# An antibody Fv against a bacterial antibiotic biosynthesis monooxygenase

The target, a bacterial antibiotic biosynthesis monooxygenase or one domain of it: MIALWVSVKIKPEKRAEFLEIIKHDAEHSVADEPGCFRFEVLEDSEEPNHFYFNEVYKDQDALAHHRTTPHFKLWADKNPELLAAPVGRTLANIEIAEHKH

The starting Fv, with heavy chain (HC) and light chain (LC) each numbered sequentially: VH: EVQLQESGPSLVKPSQTLSLTCSVTGDSITSGFWSWIRKFPGNKLEYMGYISEFGYTSYHPSLKSRISITRDTSKNQHYLQLSSVTTEDTATYYCANLAKDYWGEGTLVTVSA VL: DIVLTQSPATLSVTPGDSVSLSCRASQSVDRALHWYQQKSHESPRLLIKYATELESGIPSRFSGSGSGTDFTLSINSVETEDFGMYFCQQSQKMPFTFGGGTKLEIK

This is the structural model for those sequences.
Amino acid sequence: MIALWVSVKIKPEKRAEFLEIIKHDAEHSVADEPGCFRFEVLEDSEEPNHFYFNEVYKDQDALAHHRTTPHFKLWADKNPELLAAPVGRTLANIEIAEHKH
Amino acid sequence: EVQLQESGPSLVKPSQTLSLTCSVTGDSITSGFWSWIRKFPGNKLEYMGYISEFGYTSYHPSLKSRISITRDTSKNQHYLQLSSVTTEDTATYYCANLAKDYWGEGTLVTVSA
Amino acid sequence: DIVLTQSPATLSVTPGDSVSLSCRASQSVDRALHWYQQKSHESPRLLIKYATELESGIPSRFSGSGSGTDFTLSINSVETEDFGMYFCQQSQKMPFTFGGGTKLEIK
């Protein structure tokens, strides 16, 4: 399994639109994609409008599939209008996966 | 406006390596995944493989012993190499980004003795 | 590989007719099924993504339906510009695969 960690900074006036779009992306990613296991949207506890996405996929091919979905395309098409800074992306292998819920 | 353009030789001899370049303008190849697709005589399409924004590649299993997809991010180009070609590799070759519906114009490559 | 079987191979119609094109997958692709149009000497153009989502700039006479293994592209009132090849493509599993195509031609 792989994790894609995304860092985004959102224009303050675009916060509400961003949250609506990324909520749609996250919900449909988990519901509609067999290879998407997690899509969490986190806000930095000290910097307003700085968000992180914790996305977990089966493999790189599952991430490629995610990029073909309409929920991803909505985010991809709109994000230039929403972003205050370039998107940061880090890909990692999940080495330890302890989870309590 | 985003443009993808394939370039390379239109005629390749059997057993040689087919080499194509995709030049991308108007968007960066460091975002998304970038694919090669070919259309055979008779209108059959084959997805050959992709290179991701992280430099990872995934290939069609039937091609994986002969195919290489690479990139040069400083030139905003990605490349196809297909080794040991035969006449069955005669096709129109497209570079594409399927997620964004970007397609090149296609280039016909004929493999002939 | 997931095999996509398109039918009919050729569909001859008069402008103004309404038509349906079929794509059947050899195993479930859920909603990861896309429809492309390709006219002579042109690159493919995305019409419908993810089974039912109309791509921006595509006329509303095009629509898609289905999930799992059975999918349909519908064209209400075919126009002369609609003649050409139609392909389905799945993105559920690598390798991504295309259907064999349906040729829509003037009767």

Nothing here was measured: the structures were computed, and every statement about binding was inferred from them.

## The heavy-chain loops and the light chain beside them

We begin with HC S52H, in CDR-H2, where the serine only grazed the target's Q60. Next to the starting design, our baseline, this variant was predicted to bind far worse. It could not be placed reliably on the target, so there were no new contacts to read. Perhaps the loop had room for a serine but not for a ring.

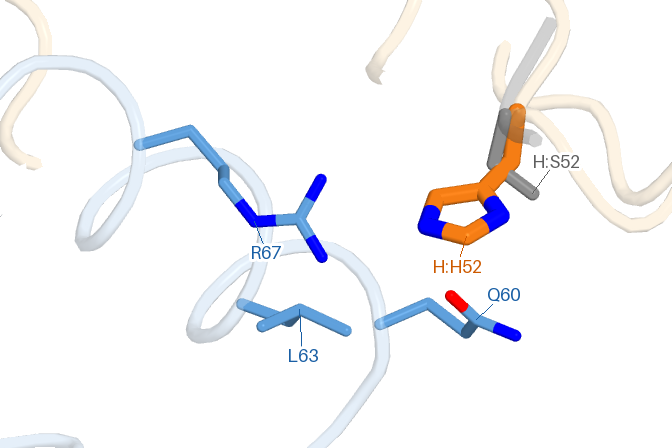
HC S52H overlaid on the earlier design's pose near Q60, L63 and R67, with the old side chain gray, the new one orange and target residues blue. These views use one predicted model apiece and draw its polar contacts as dashes; the text follows the consensus of the predictions, so the two can differ.

The next variant was HC S52F + HC Y56R + LC Y50F. Alongside that same serine, HC Y56 had rested against the target's Q60, while LC Y50, in CDR-L2, had hydrogen-bonded to H65 and packed against H65, T69 and P70. The predicted verdict was detrimental. Again no dependable pose emerged. Another ring at HC 52 and the missing hydroxyl at LC 50 were both plausible causes, but their effects could not be separated.

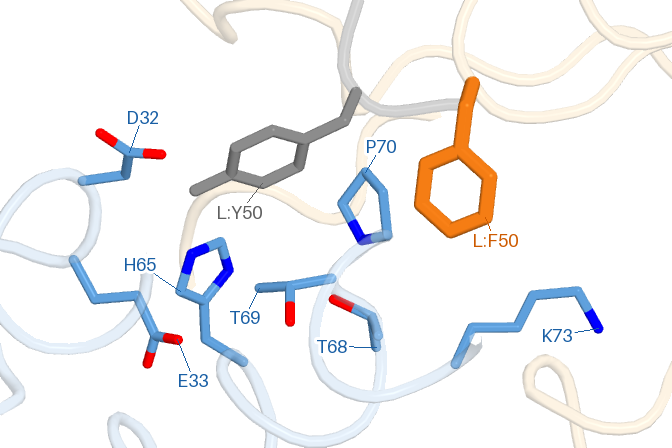
LC Y50F, with target residues D32, E33, H65, T68, T69, P70 and K73.

Then came LC D30E, in CDR-L1, where the aspartate just brushed the target's P34. The bottom line was that predicted binding was unaffected, and the aspartate stayed. The glutamate reached lightly toward the target's D32 as well as P34. The same charge on a slightly longer arm probably mattered little at the rim.

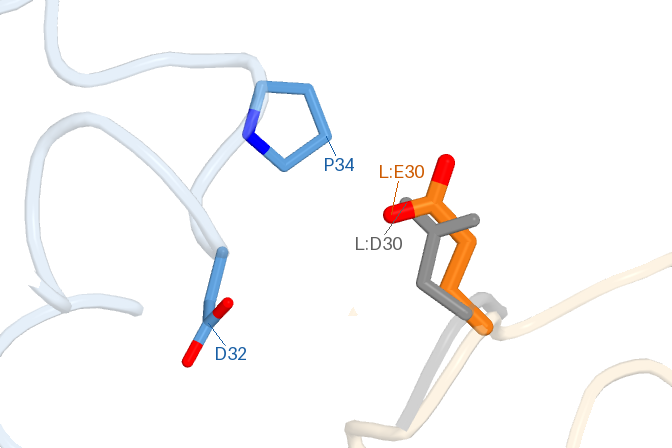
LC D30E, with target residues D32 and P34.

HC Y56L replaced the CDR-H2 tyrosine that leaned on the target's Q60. Carrying it, the modelled complex appeared about as stable as the baseline, which was retained. Leucine still packed against Q60, and HC Y50 now did too. That contact apparently needed neither a ring nor a hydroxyl.

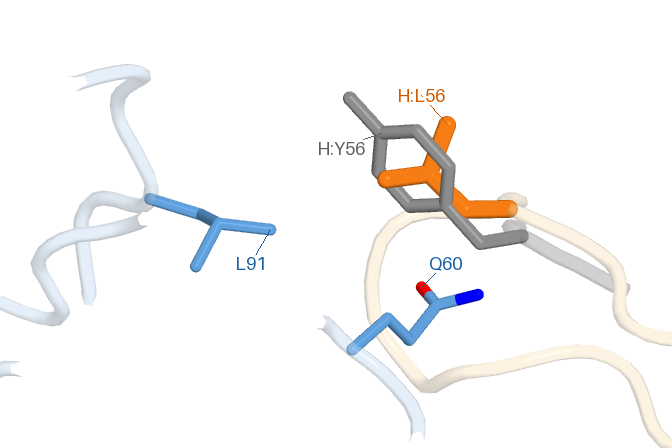
HC Y56L, with target residues Q60 and L91.

Now consider HC G32D + HC F33L + HC E53K. In CDR-H1, G32 had skimmed the target's R67, and F33 had lain against A64, R67 and T68. In CDR-H2, E53 had formed salt bridges with the target's R67 and R89. Next to the baseline, this variant was predicted to bind far worse, and its position on the target was uncertain. Putting a lysine between arginines would turn attraction into repulsion, which made E53K a natural suspect, though it was never tried alone.

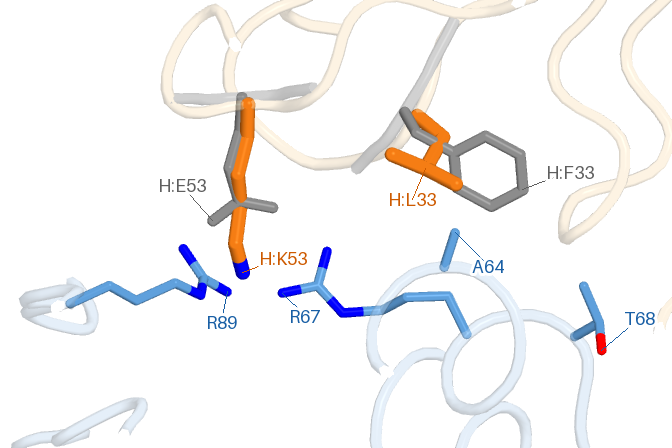
HC F33L and HC E53K overlaid on the earlier design's pose, with target residues A64, R67, T68 and R89.

HC G32Q + HC Y50T + LC Y50H changed the glycine near the target's R67 and a tyrosine on each chain. HC Y50 had hydrogen-bonded to D61 and the backbone of Q60 while packing on A64, and LC Y50 had held H65, T69 and P70. The computed verdict was strongly detrimental, with no trustworthy pose. Threonine and histidine are polar, but they probably lacked the reach to reproduce what the tyrosines did. The glutamine may also have contributed.

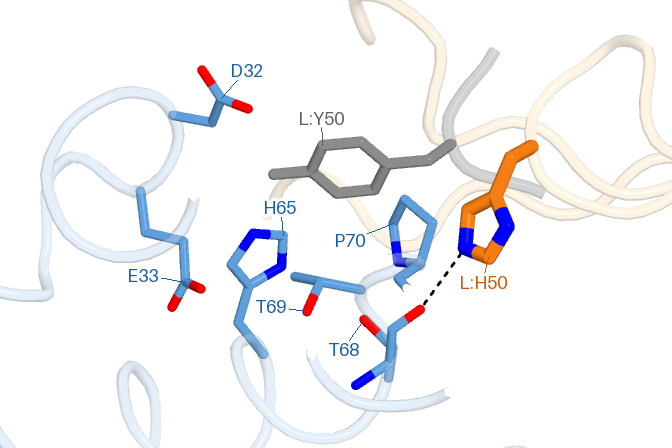
LC Y50H, with target residues D32, E33, H65, T68, T69 and P70.

## The light chain from D61 to K73 of the target

LC M94R took us to CDR-L3, where the methionine packed against the target's D61. The bottom line was much poorer predicted binding. You might expect arginine to pair with that aspartate, but the variant gave no credible pose, so contacts could not explain the result. One possibility was that it disturbed the hydrogen bonds D61 already accepted from HC Y50 and HC S58.

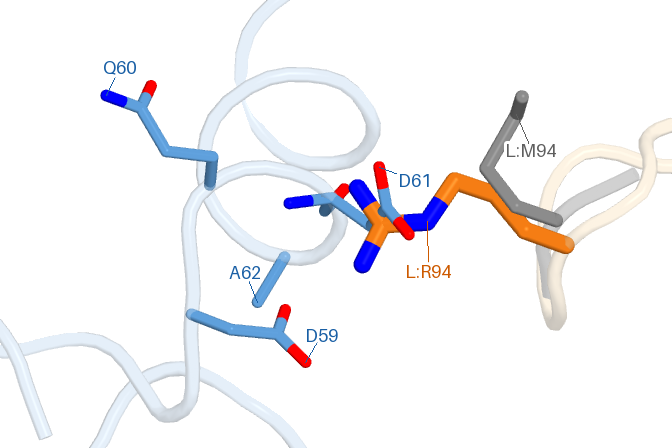
LC M94R overlaid on the earlier design's pose, with target residues D59, Q60, D61 and A62.

LC K49M changed a framework residue just before CDR-L2, a lysine that lay against the target's K73. Carrying it, the modelled complex appeared far more stable, and this variant became the baseline. Methionine kept the contact with K73 and spread onto T69 and P70. The likely reason was that it removed a positive charge from beside another, while offering a flexible, nonpolar surface to the threonine and proline.

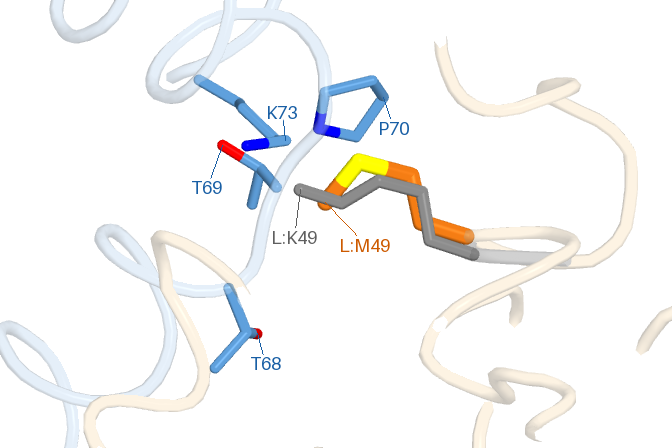
LC K49M, with target residues T68, T69, P70 and K73.

## Around the target's R67 and H65

On that background came HC G32D + HC Y56R + LC Q92N. The glycine had been in faint contact with the target's R67, the tyrosine had packed on Q60, and the CDR-L3 glutamine had grazed P34 and H65. Next to the baseline, the variant was predicted to bind better, and all three replacements were carried forward.

HC D32 formed a salt bridge with R67, HC R56 packed against L91, and LC N92 remained as marginal as its predecessor. Elsewhere, HC Y50 gained packing on Q60, the HC T57 backbone hydrogen-bonded to Q60, and LC M49 reached T68, while HC E53 lost its bridge to R89. The new charge pair was an appealing explanation, but no variant isolated it. Notice that G32D and Y56R had each appeared in a losing combination, so a group's result had said little about its members.

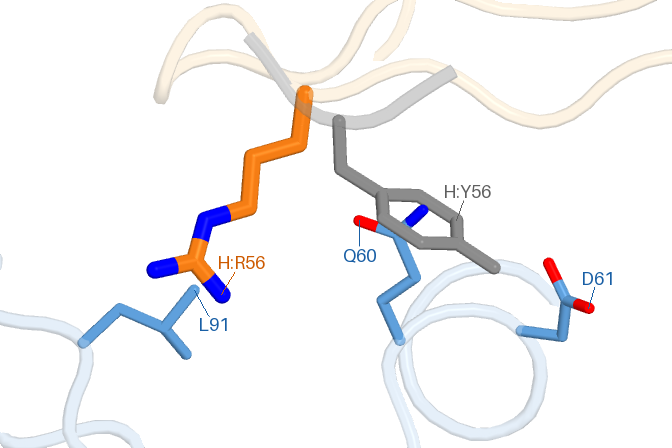
HC Y56R, with target residues Q60, D61 and L91.

Next was HC Y50S + LC Y50E + LC E55M. HC Y50 had engaged the target's Q60, D61 and A64. LC Y50 by now hydrogen-bonded to the backbone of the target's D32 as well as to H65, and covered T69 and P70. LC E55 had packed against K73 and formed a salt bridge with it. The predicted verdict was strongly detrimental, and no pose could be trusted. Removing the aromatic rings and a charge pair together probably stripped away too much, though the cost of each remained unknown.

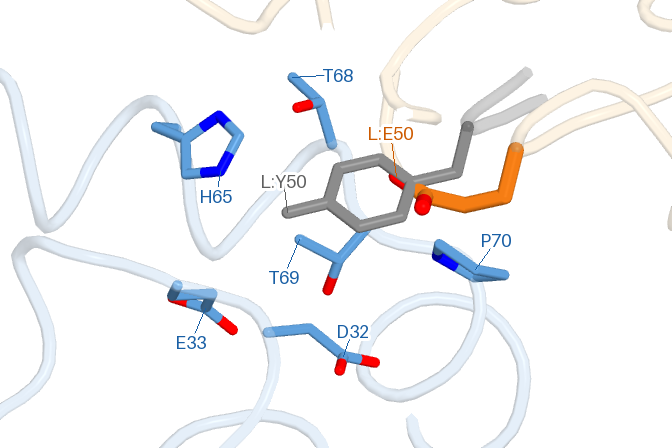
LC Y50E, with target residues D32, E33, H65, T68, T69 and P70.

LC D30E then returned on the current baseline, where the aspartate still hardly met the target's P34. The bottom line was no real change in predicted binding, so it was not kept. Glutamate did pack against P34 this time, but a little more contact at the edge seemed to be worth little.

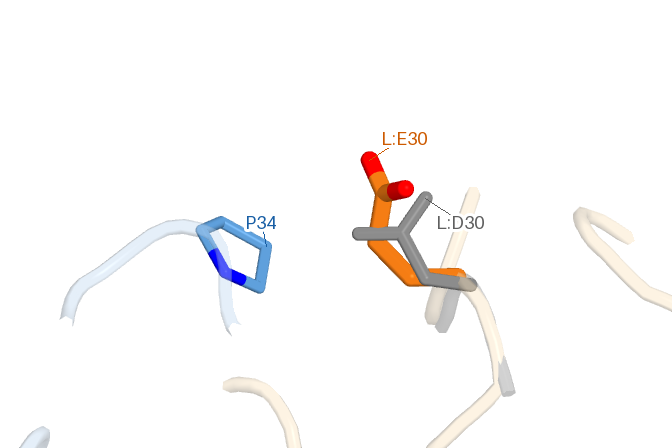
LC D30E, with target residue P34.

HC E53W replaced the glutamate that paired with the target's R67. Carrying it, the modelled complex appeared far less stable than the baseline. Tryptophan packed against L4, L63, R67 and R89, the HC S31 backbone hydrogen-bonded to R67, and HC F33 and R56 settled onto Q60. But the salt bridge was gone, as were the hydrogen bonds from HC Y50 and T57 to Q60 and the contact of LC M49 with T68. Extra packing apparently could not replace an acid beside those arginines, a reading that also fitted the earlier lysine variant.

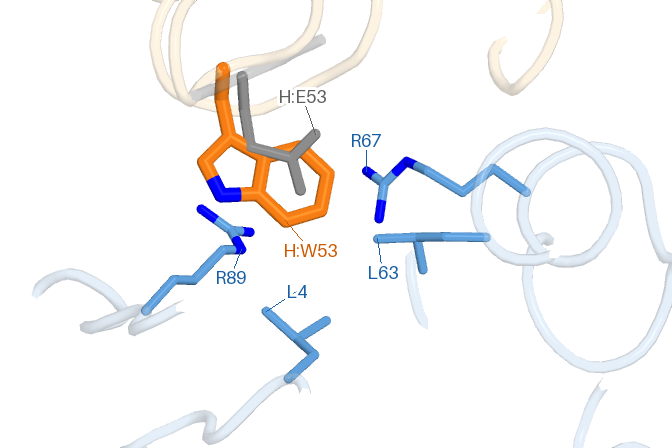
HC E53W, with target residues L4, L63, R67 and R89.

LC Y50L changed only the tyrosine that hydrogen-bonded to the target's H65 and D32 backbone and lay over T69 and P70. Next to the baseline, this variant was predicted to bind far worse. Leucine kept the packing but could make no side-chain hydrogen bonds. LC S91 picked up a bond to H65, while other packing shifted, including losses at the target's T90 and K73. The likely lesson was that this site needed a hydroxyl held out on a ring, consistent with the variants containing phenylalanine, histidine or glutamate here.

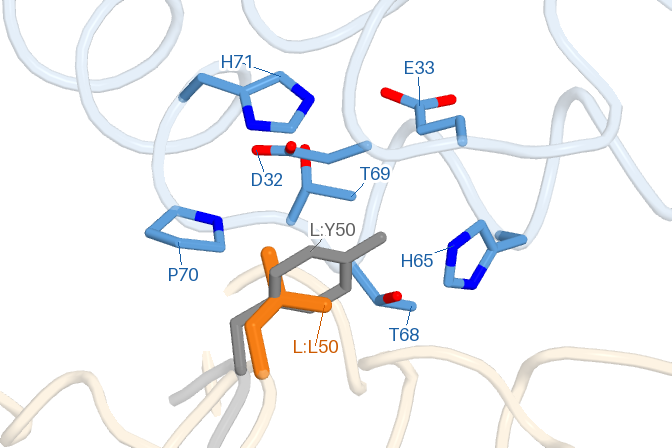
LC Y50L, with target residues D32, E33, H65, T68, T69, P70 and H71.

## Near the target's Q60 and P34

In HC F33W + HC T57F + LC D30L, the phenylalanine had packed on the target's L63 and A64, the threonine had bonded to Q60 through its backbone, and the aspartate had brushed P34. The computed verdict was detrimental. HC W33 lay against R67 instead, HC F57 kept the backbone bond, and LC L30 packed on P34. Among other shifts, HC E53 regained its bridge to R89, but HC A99 left R67, LC M49 left T68, and LC R31 lost a salt bridge with the target's D32. The larger ring may have unsettled the fit, although no one replacement could be blamed.

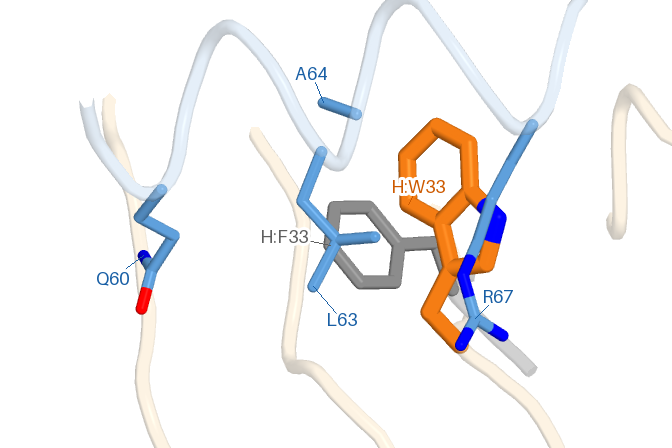
HC F33W, with target residues Q60, L63, A64 and R67.

HC R56L replaced the arginine resting on the target's L91. The bottom line was essentially unchanged predicted binding, and the arginine stayed. Leucine packed against Q60, and HC Y50 gained a hydrogen bond to the D61 backbone. Since leucine had matched both tyrosine and arginine, this position seemed tolerant, and Y56R was unlikely to have driven the earlier gain.

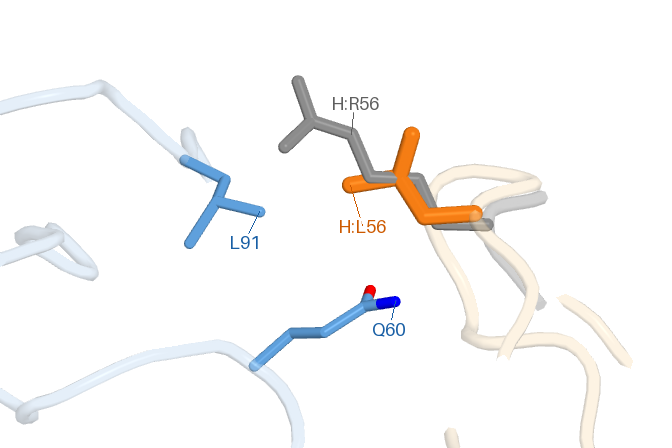
HC R56L, with target residues Q60 and L91.

## The interface as a whole

The best design carried HC G32D + HC Y56R + LC K49M + LC Q92N. It was predicted to bind far better than the start, with moderate confidence in the modelled interface.

Its sequence: VH: EVQLQESGPSLVKPSQTLSLTCSVTGDSITSDFWSWIRKFPGNKLEYMGYISEFGRTSYHPSLKSRISITRDTSKNQHYLQLSSVTTEDTATYYCANLAKDYWGEGTLVTVSA VL: DIVLTQSPATLSVTPGDSVSLSCRASQSVDRALHWYQQKSHESPRLLIMYATELESGIPSRFSGSGSGTDFTLSINSVETEDFGMYFCQQSNKMPFTFGGGTKLEIK

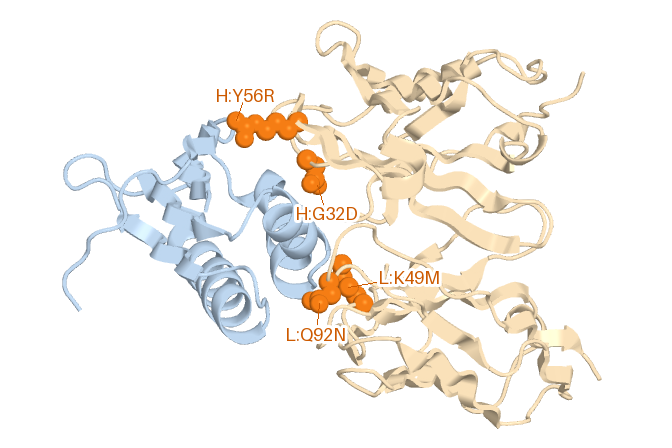
The whole final complex, with the target pale blue, the binder pale orange and side chains that differ from the start as orange spheres.

So what did this target want? The predictions favored a binder spanning its helical stretch from Q60 to K73. The clearest preferences were for methionine over lysine at LC 49 against T69, P70 and K73, a hydrogen-bonding tyrosine at LC 50 beside H65, and glutamate at HC 53 facing R67. With less direct support, they favored aspartate at HC 32 for R67, glutamate at LC 55 for K73, tyrosine at HC 50 for Q60 and D61, and phenylalanine at HC 33 over L63 and A64. HC F54 covered the target's strand residues L4 and R89 to L91, but was never varied.

HC 56 tolerated quite different side chains, and LC 30 accepted either acid. The predictions argued against a ring at HC 52, arginine in place of LC M94, positive charge facing the target's R67 or K73, and trading a salt bridge or hydrogen bond for nonpolar packing alone.